# Antibody recognition of a Bacillota minor capsid protein

An arginine sits in a short helix near the N terminus of this target, a minor capsid protein from Bacillota. Its side chain offers both a positively charged tip and a long stem against which other residues can lie. The binder is an antibody Fv, numbered sequentially along each chain. All structures and binding effects here are computed, not measured, and may be mistaken.

Target sequence: MIKPIPKRLLPHNCTYKEYLGNTGEGDEWGADTPLKFVKVEEKTQLKVTSNGREIVGNARLFYDLTNSSGLSDKPVQNSKIIFKDREYRVVDTDVLCGEEDNPHHYEVMLK

Starting design: VH: DVQLQESGPGLVKPSQSLSLTCSVTGYSIIYLILWNWIRQFPGNKLEWMGYIDSDGFTRYNPSLKNRVSITRDTSKNQFFLKLNSVTAEDTARYYCTREHYYIAYWGQGTLVTVSA VL: DIVMTQSQKFMSTSVGDRVSITCKASQNIGGYLAWYQQKPGQSPKLLIYSADDRYTGVPDRFTGSGSGTDFTLTINNMKSEDLADYFCQQRYSVSLTFGAGTKLELK

In silico complex, binder last:
Amino acid sequence: MIKPIPKRLLPHNCTYKEYLGNTGEGDEWGADTPLKFVKVEEKTQLKVTSNGREIVGNARLFYDLTNSSGLSDKPVQNSKIIFKDREYRVVDTDVLCGEEDNPHHYEVMLK
Amino acid sequence: DVQLQESGPGLVKPSQSLSLTCSVTGYSIIYLILWNWIRQFPGNKLEWMGYIDSDGFTRYNPSLKNRVSITRDTSKNQFFLKLNSVTAEDTARYYCTREHYYIAYWGQGTLVTVSA
Amino acid sequence: DIVMTQSQKFMSTSVGDRVSITCKASQNIGGYLAWYQQKPGQSPKLLIYSADDRYTGVPDRFTGSGSGTDFTLTINNMKSEDLADYFCQQRYSVSLTFGAGTKLELK
């Protein structure tokens, strides 16, 4: 049970944009970074408003340190994840460890 | 514990569609779950047909050449197999399975015979 | 597709023997290999996953070994209830593929 998450369970791709902080012109995000072989599990609640459809919900992104690709380090809070044309913000990232406290995968909480 | 049970017609005529239901009981919501259809031919050869995940995402065996579709009804804890344009070569025992890091939960299987 | 080859279709054995069943993958699949036991009229039952991890309740006389392309299921101290068909299966790719099976028979 300490083996990498099989690629078969990681069918999704998404885009990561790292939060770079606030400047004099507001918040800034980095370049599009493709993430491959991840799993985004969504609990999506859609509202129809006068401005069209709004997505209200939480999601969780699984990133396996062996089988997923694209990240150089754990996701930074307030970074963006774009998946299926939905935009999420990183709330927090749990680092799940395998043997000897070595990192195994990330579970990235999204809003 | 999770239990799976296949159901559907045991006899289908050539050129028609095969439709099966997998009913799931005892299911607990956990992450990283795939729901598979796997069939076993006379002579014991096993073939994976496809899966559907908890968000409705599907993947299919390319060898089935778009004849297969898998759908679900989450309100009934069921998922379904449809196989179009069947021939005698589709005669097999059909299993539904639950997959996480391994595939341990298999239904009993249901035999489908394709015959004129 | 990744072809899984079990070169022995049948193996004759005796109670108490050590039996080794082999499986070869057509490409490197790492450790993404499972072994199943199937008795007549039953569904396949998982024995080993991730090449060498025993599933819950599987007796420790069953051991899996190998990685990459060459894998072995070993039954130590073979018992009469172990007479069955044995299948290997890879889950490295999206499409699962299975070996053709090895049937254990009494000598």
């Amino acid at each position: 049970m300490i083996k990498p998450i099989p690629k078969r369970l990681l069918p999704h791709n998404c885009t990561y944009k790292e939060y770079l902080g606030n400047t004099g012109e507001g918040d800034e995000w980095g370049a599009d970074t493709p993430l491959k072989f991840v799993k985004v599990e969504e609990k999506t609640q859609l509202k129809v408003t006068s401005n069209g459809r709004e997505i209200v919900g939480n999601a969780r992104l699984f990133y396996d340190l062996t089988n997923s690709s694209g990240l150089s380090d754990k996701p930074v809070q307030n970074s963006k994840i774009i998946f299926k044309d939905r935009e999420y913000r990183v709330v927090d990232t749990d680092v799940l460890c395998g043997e000897e406290d070595n990192p195994h995968h990330y579970e990235v909480m999204l809003k | 514990d999770v239990q799976l049970q296949e159901s559907g017609p045991g006899l289908v005529k050539p050129s028609q569609s095969l439709s099966l239901t997998c009913s799931v009981t005892g299911y607990s919501i956990i992450y990283l779950i795939l729901w598979n259809w796997i069939r076993q031919f006379p002579g014991n050869k096993l073939e994976w047909m496809g899966y559907i995940d908890s968000d409705g995402f599907t993947r299919y065996n390319p060898s089935l050449k778009n004849r297969v579709s898998i759908t679900r009804d989450t309100s009934k804890n069921q998922f379904f197999l449809k196989l179009n344009s069947v021939t005698a070569e589709d005669t097999a025992r059909y299993y539904c399975t639950r997959e996480h890091y391994y595939i341990a939960y298999w239904g009993q299987g249901t035999l489908v015979t394709v015959s004129a | 597709d990744i072809v899984m080859t079990q070169s022995q279709k049948f193996m004759s054995t005796s109670v108490g023997d050590r039996v080794s069943i082999t499986c070869k993958a057509s490409q490197n699949i790492g450790g993404y290999l499972a072994w199943y036991q199937q008795k007549p009229g039953q569904s396949p039952k998982l024995l080993i996953y991730s090449a060498d991890d025993r599933y819950t309740g599987v007796p420790d006389r069953f051991t899996g070994s190998g990685s990459g392309t060459d894998f072995t299921l070993t039954i130590n101290n073979m018992k009469s209830e172990d007479l069955a068909d044995y299948f290997c299966q890879q889950r490295y790719s999206v499409s699962l593929t299975f070996g053709a099976g090895t049937k254990l028979e009494l000598k």

In the starting model, the target's Arg8 forms a salt bridge with heavy-chain Glu99 and hydrogen bonds with heavy-chain Asn36 and the backbone of light-chain Val94. Nearby, the target's Ile5, Pro6, Leu9 and Phe62 offer nonpolar surface, while its Lys3 and Lys39 meet antibody aspartates. Each trial mutates the running best, initially this design, and is compared with it.

## The Arg8 helix and the edge of the site

Trial 1 changes light-chain tyrosine 32 to leucine and light-chain leucine 96 to asparagine. The pair is expected to reduce affinity sharply. Tyr32 in CDR-L1 lay against the target's Pro6 and hydrogen-bonded to its Asn67, while Leu96 in CDR-L3 supported its Arg8. The variant cannot be placed reliably, but leucine cannot supply that hydrogen bond, and asparagine offers less nonpolar surface.

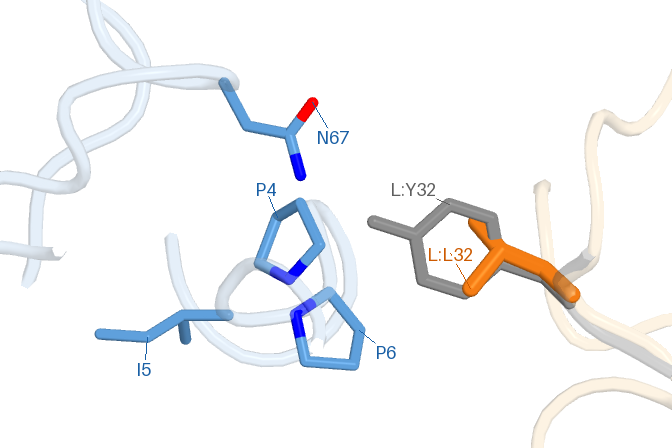
Light-chain tyrosine 32 to leucine, laid onto the earlier pose near target Pro6 and Asn67, with the old side chain gray, the new one orange and target residues blue. Here and below, any dashes link polar atoms that lie close in one sampled model; the discussion ignores those that don't recur across predictions.

In trial 2, heavy-chain isoleucine 30 to glutamine and phenylalanine 57 to aspartate are together predicted to boost binding. Neither hydrophobic residue made steady contact. Now Gln30 in CDR-H1 hydrogen-bonds to the backbone of the target's Lys43, and Asp57 in CDR-H2 forms a salt bridge with its Lys84. Polar groups seem to suit this rim, though either mutation could account for the gain. Both enter the running best.

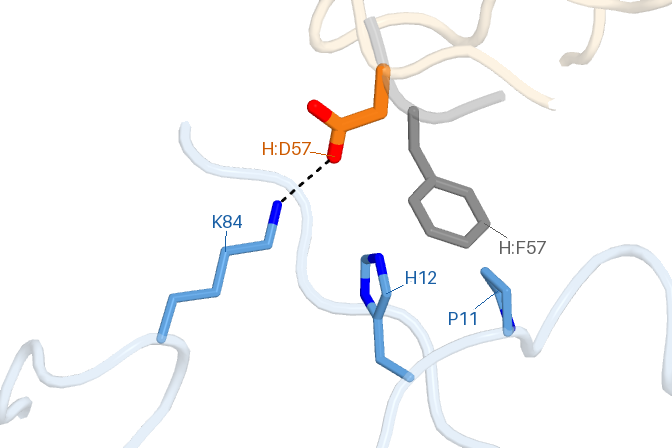
Heavy-chain phenylalanine 57 to aspartate, with target Pro11, His12 and Lys84.

Trial 3 combines heavy-chain tyrosine 51 to phenylalanine with tyrosine 101 to aspartate, and is predicted to be strongly deleterious. Tyr51 in CDR-H2 flanked the target's Arg8, and Tyr101 in CDR-H3 covered its Ile5 and Pro6. No dependable complex emerges. Putting a charge against that nonpolar patch is plausibly costly, but the hydroxyl lost at position 51 may also matter.

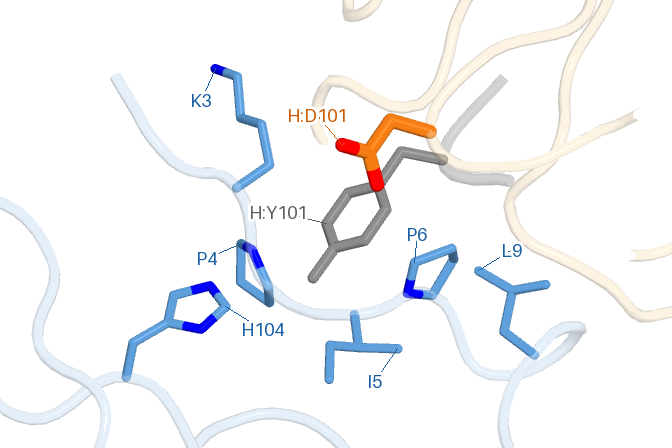
Heavy-chain tyrosine 101 to aspartate, with target Ile5, Pro6 and Leu9.

At the same positions, trial 4 makes heavy-chain tyrosine 51 to tryptophan and tyrosine 101 to leucine. Predicted binding diminishes greatly. Trp51 contacts the target's Pro11 instead of Arg8, and Leu101 only grazes its Pro6 and Leu9. Hydrophobicity alone appears insufficient, and the shape of the side chains probably matters too.

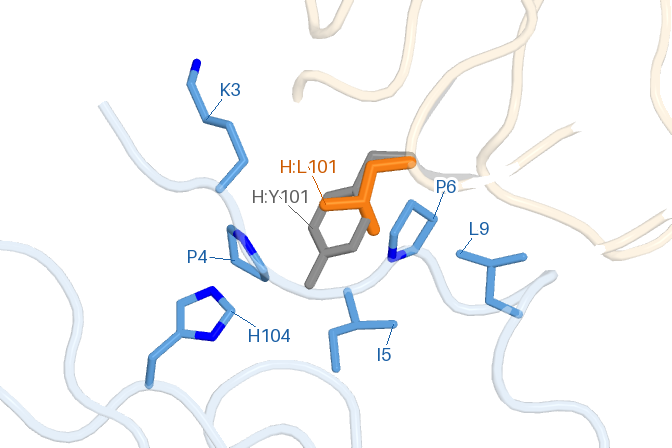
Heavy-chain tyrosine 101 to leucine, with target Ile5, Pro6 and Leu9.

Heavy-chain tyrosine 101 to alanine and light-chain arginine 91 to aspartate make up trial 5, which is expected to reduce affinity substantially. Ala101 has no steady contact. Arg91 in CDR-L3 rested on the target's Pro6, whereas Asp91 only brushes Pro6 and Arg8. An acid near Arg8 might look attractive, but it forms no salt bridge, and the proline loses cover from both chains.

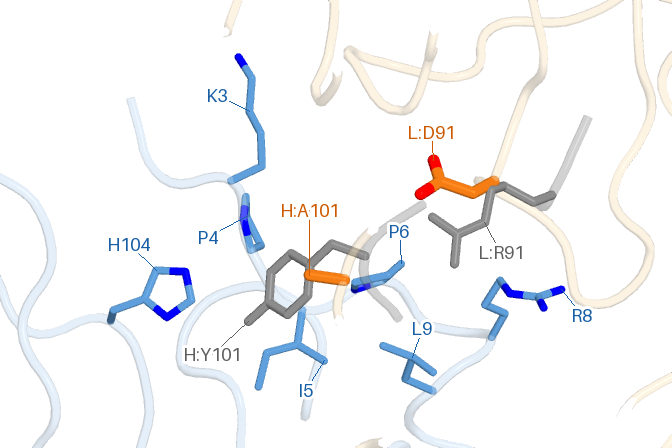
Heavy-chain tyrosine 101 to alanine and light-chain arginine 91 to aspartate, with target Ile5, Pro6 and Arg8.

## The Lys39 strand and the N-terminal segment

Trial 6 pairs heavy-chain serine 54 to tyrosine with light-chain arginine 91 to glycine, and is predicted to diminish binding. Gly91 gives up the contact with the target's Pro6. Tyr54 in CDR-H2 reaches further than serine, lying against the target's Lys39 and hydrogen-bonding to its Glu41. However, heavy-chain Leu32 loses its contact with Lys39 and its backbone hydrogen bond to Glu41, so the new ring may displace interactions as it adds them.

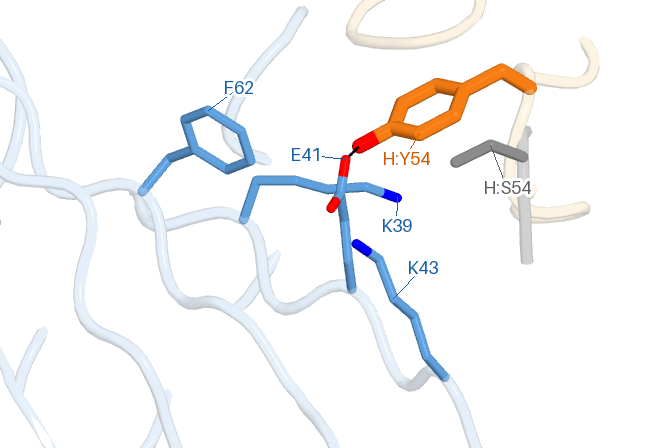
Heavy-chain serine 54 to tyrosine, with target Lys39, Glu41 and Lys43.

Trial 7 introduces heavy-chain asparagine 36 to glutamate, aspartate 55 to histidine and tyrosine 101 to glutamine. A large loss of affinity is expected. The original residues respectively hydrogen-bonded to the target's Arg8, hydrogen-bonded to its Glu42 backbone and covered its Ile5 and Pro6. Although the set adds an acid near Arg8 and removes one beside Glu42, it yields no credible pose, so favorable charges on paper evidently do not suffice.

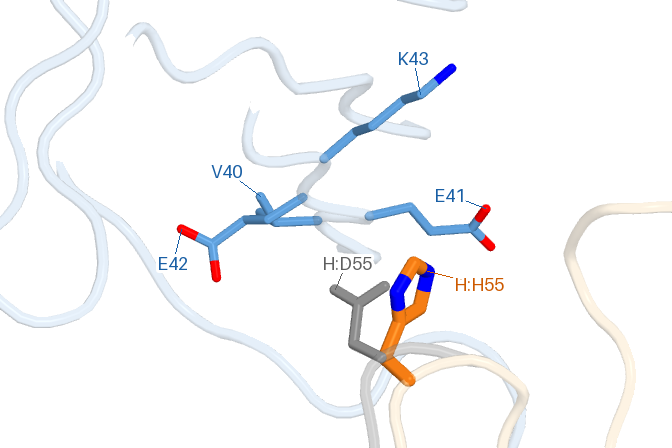
Heavy-chain aspartate 55 to histidine, with target Glu41 and Glu42.

In trial 8, heavy-chain leucine 32 to phenylalanine, heavy-chain aspartate 55 to glutamine and light-chain aspartate 53 to asparagine are predicted to be highly deleterious. Leu32 in CDR-H1 nestled among the target's Ile5, Leu9, Lys39 and Phe62, where a ring may fit poorly. Gln55 lengthens the side chain that bonded to the target's Glu42 backbone, and Asn53 in CDR-L2 lacks the charge that paired with its Lys3. The binding mode is uncertain, leaving these explanations open.

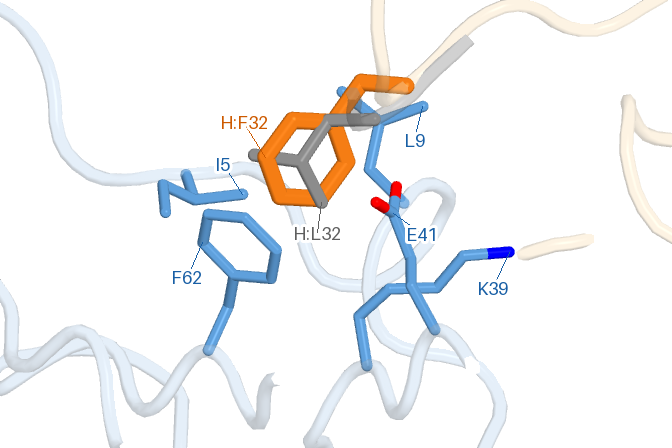
Heavy-chain leucine 32 to phenylalanine, with target Ile5, Leu9, Lys39 and Phe62.

Trial 9 changes heavy-chain isoleucine 33 to asparagine, heavy-chain histidine 100 to arginine and light-chain serine 50 to glutamate. Expected affinity falls steeply. The old residues made only glancing contact with the target's Glu41, Leu9 and Lys3, respectively, and the variant has no reliable placement. Contacts do not explain the loss, though these residues may help shape their loops.

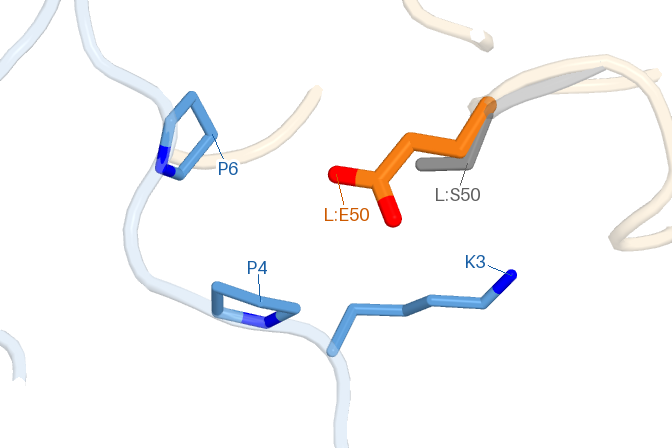
Light-chain serine 50 to glutamate, laid onto the earlier pose near target Lys3, Pro4 and Pro6.

Heavy-chain leucine 32 to tyrosine, aspartate 55 to glutamate and tyrosine 101 to phenylalanine follow in trial 10, and are predicted to diminish binding severely. No trustworthy pose results. Glu55 keeps the charge beside the target's Glu42, and Phe101 keeps a ring for its Pro6. Tyr32 is the most drastic substitution and could crowd the hollow by the target's Phe62, but its effect is not isolated.

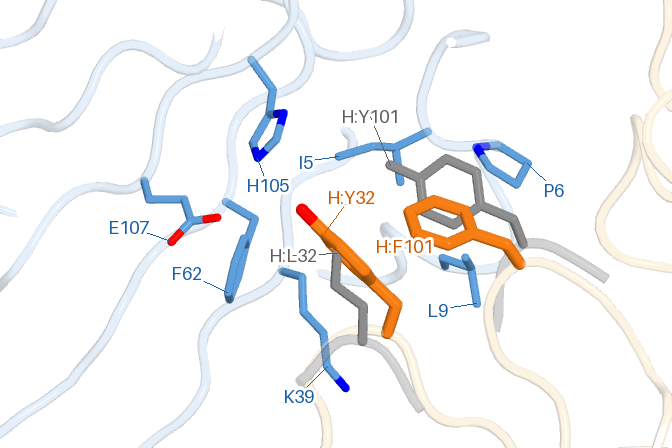
Heavy-chain leucine 32 to tyrosine and tyrosine 101 to phenylalanine, with target Ile5, Pro6, Leu9 and Phe62.

Trial 11 makes light-chain tyrosine 32 to phenylalanine and aspartate 52 to tyrosine, with a strongly deleterious predicted effect. The complex cannot be modelled with confidence. Phenylalanine retains the ring that met the target's Pro6 but lacks the hydroxyl for its Asn67, while Tyr52 in CDR-L2 cannot keep the salt bridge to its Lys3. Either polar interaction could be important.

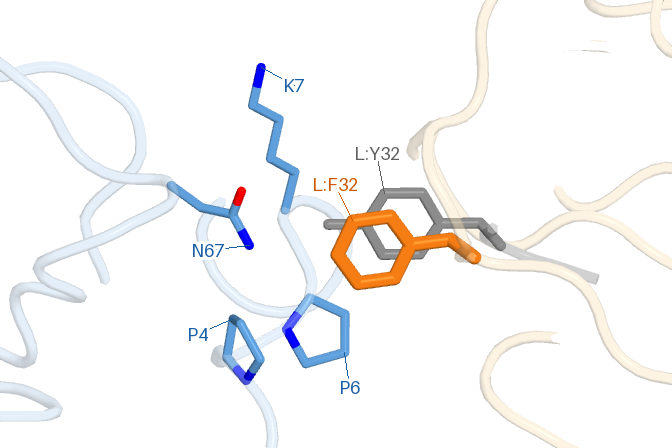
Light-chain tyrosine 32 to phenylalanine, with target Pro6, Lys7 and Asn67.

## Around Phe62, Pro6 and Lys7

Trial 12 combines heavy-chain tyrosine 31 to histidine with light-chain arginine 91 to serine, and is expected to enhance affinity. His31 in CDR-H1 keeps tyrosine's contacts with the target's Glu41 and Phe62, adds a hydrogen bond to Glu41 and reaches its Arg60. Ser91 leaves the target's Pro6 and just skims Arg8, while heavy-chain Glu99 and Tyr101 settle against Arg8 and Leu9, respectively. Arg91 therefore seems dispensable, though the gain cannot be apportioned. Both mutations are carried forward.

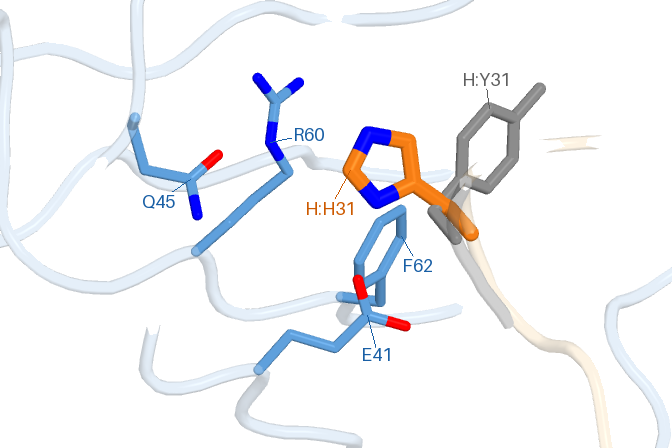
Heavy-chain tyrosine 31 to histidine, with target Glu41, Arg60 and Phe62.

In trial 13, heavy-chain leucine 34 to valine, heavy-chain tyrosine 101 to glutamine and light-chain serine 95 to aspartate are expected to reduce affinity greatly. Val34 still meets the target's Leu9, and Asp95, like serine, makes only slight contact with its Arg8. The clearest change is Gln101, which abandons the target's Ile5, Pro6 and Leu9. New polar contacts from CDR-H2 apparently fail to compensate.

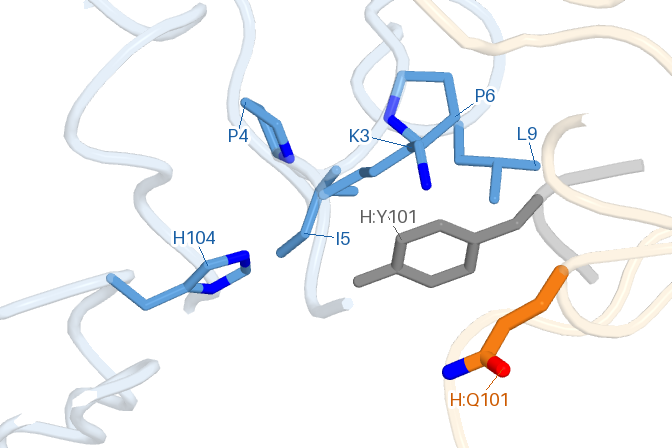
Heavy-chain tyrosine 101 to glutamine, with target Ile5, Pro6 and Leu9.

Trial 14 brings heavy-chain serine 54 to asparagine, light-chain glycine 30 to glutamate and light-chain glycine 31 to serine. The combination is predicted to be beneficial. Neither Asn54 nor Ser31 holds a steady contact, but Glu30 in CDR-L1 forms a salt bridge with the target's Lys7, which glycine could not do. That bridge is a likely contributor, although altered loop flexibility may also help. All three join the running best.

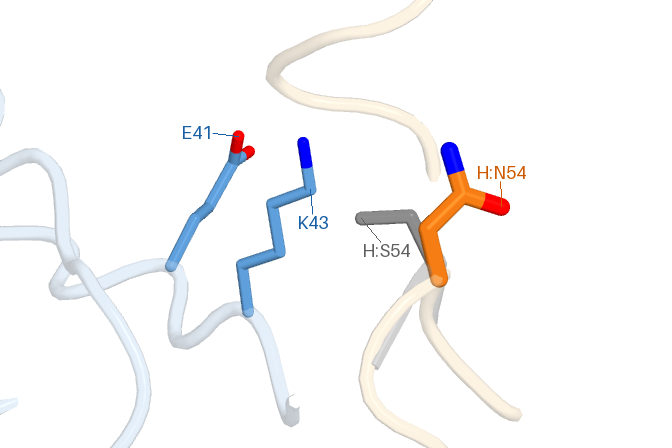
Heavy-chain serine 54 to asparagine, with target Glu41 and Lys43.

Trial 15, heavy-chain leucine 32 to isoleucine with arginine 59 to leucine, is predicted to diminish binding. Ile32 keeps the target's Ile5 and Phe62 and the backbone bond to its Glu41, but exchanges Lys39 for Leu9. Leu59 in CDR-H2 loses a faint contact with the target's Pro11. The bridge from light-chain Glu30 to the target's Lys7 also disappears, hinting that a small local shift can reach across the interface.

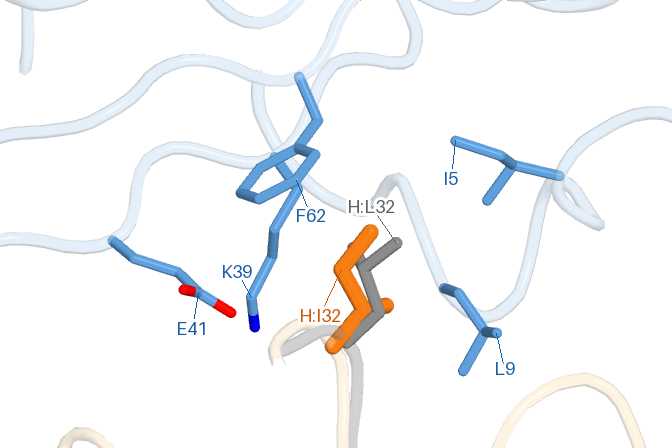
Heavy-chain leucine 32 to isoleucine, with target Ile5, Leu9, Lys39 and Phe62.

Trial 16 joins heavy-chain tyrosine 101 to alanine with light-chain tyrosine 32 to phenylalanine and aspartate 53 to tryptophan. The predicted effect is severely deleterious. Ala101 retains only the target's Pro6, and Phe32 loses its contact with the target's Lys7 and its hydrogen bond to Asn67. Trp53 lies against the target's Met1 and Lys3 in place of a salt bridge. Added bulk at the edge seems a poor exchange for these losses.

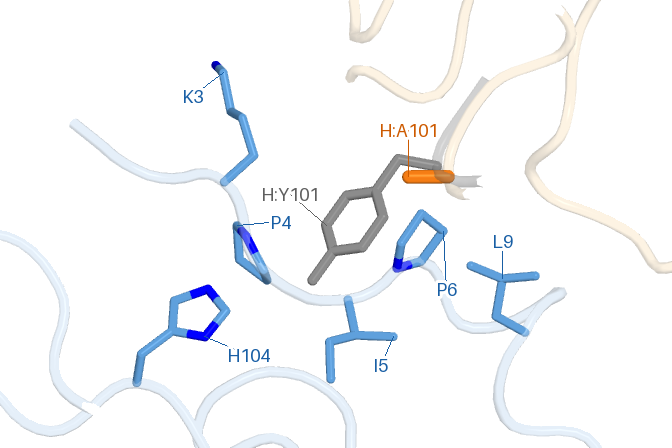
Heavy-chain tyrosine 101 to alanine, with target Ile5, Pro6 and Leu9.

## The heavy-chain contacts with Arg8 and Lys39

In trial 17, heavy-chain leucine 32 to isoleucine, asparagine 36 to tryptophan and aspartate 55 to phenylalanine are expected to reduce affinity drastically. No convincing complex forms in the model. Since Ile32 allowed a pose in trial 15, suspicion falls on the aromatic rings, which replace small hydrogen-bonding partners of the target's Arg8 and Glu42.

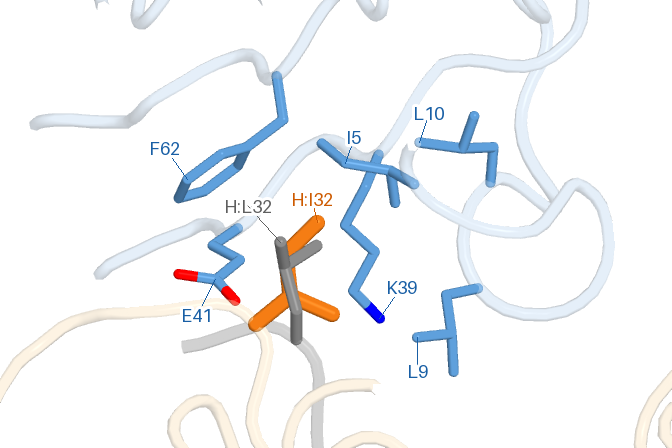
Heavy-chain leucine 32 to isoleucine, with target Ile5, Leu9, Glu41 and Phe62.

Trial 18 changes heavy-chain aspartate 53 to serine and light-chain glutamate 30 to aspartate, and is predicted to be neutral. Ser53 in CDR-H2 hydrogen-bonds to the target's Lys39, while heavy-chain Asp55 takes over the salt bridge. The shorter Asp30 no longer holds the target's Lys7, and heavy-chain Asp57 loses its bridge to Lys84, but heavy-chain Asn54 gains a hydrogen bond to the target's Glu41. These polar contacts appear partly interchangeable. The running best is unchanged.

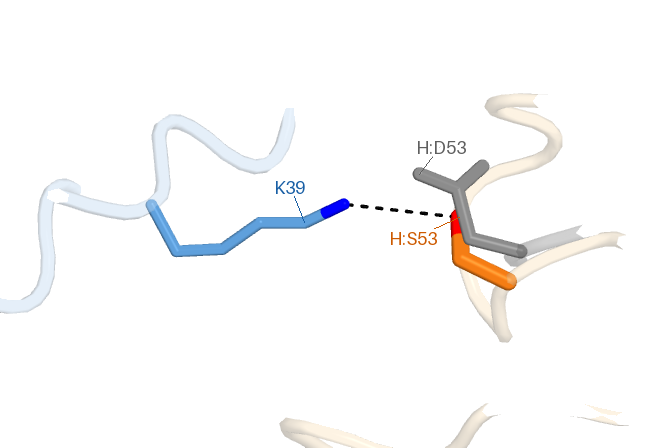
Heavy-chain aspartate 53 to serine, with target Lys39.

## The interface as a whole

The best design overall comes from trial 14. It carries heavy-chain Gln30, His31, Asn54 and Asp57 and light-chain Glu30, Ser31 and Ser91. Its interface is modelled with confidence, and it is predicted to bind far better than the starting design.

Final design: VH: DVQLQESGPGLVKPSQSLSLTCSVTGYSIQHLILWNWIRQFPGNKLEWMGYIDNDGDTRYNPSLKNRVSITRDTSKNQFFLKLNSVTAEDTARYYCTREHYYIAYWGQGTLVTVSA VL: DIVMTQSQKFMSTSVGDRVSITCKASQNIESYLAWYQQKPGQSPKLLIYSADDRYTGVPDRFTGSGSGTDFTLTINNMKSEDLADYFCQQSYSVSLTFGAGTKLELK

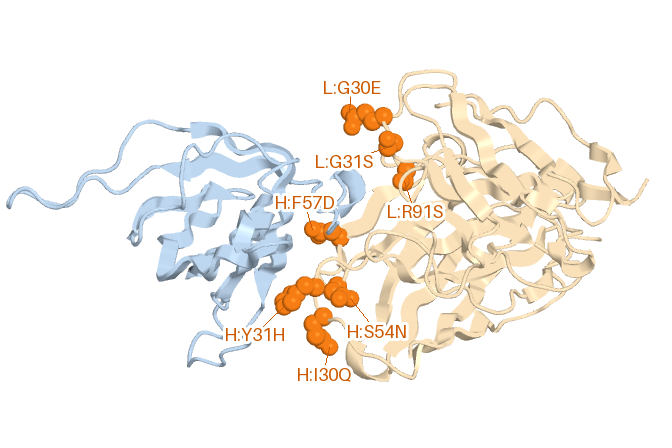
The whole final complex, with the target pale blue, the binder pale orange and side chains that differ from the start as orange spheres.

The predictions favor keeping the target's Arg8 enclosed, with heavy-chain Glu99 and Asn36 and the light-chain Val94 backbone as polar partners, and heavy-chain Leu34 and Tyr51 and light-chain Leu96 as walls. For the target's Ile5, Pro6, Leu9 and Phe62, they favor leucine at heavy-chain 32 and tyrosines at heavy-chain 101 and light-chain 32, the latter also bonding to the target's Asn67. Every trial replacing one of these three fares worse, though always alongside other mutations.

At the rim, the models favor acidic side chains facing the target's Lys3, Lys7, Lys39 and Lys84, with some freedom in how they pair. They also favor histidine at heavy-chain 31 and aspartate at heavy-chain 55, beside the target's Glu41 and Glu42. They disfavor stripping tyrosines from around the target's Pro6, or forcing large rings into heavy-chain positions 32, 36 and 55. The predicted gains come from adding polar partners around the edge while preserving the close-fitting center.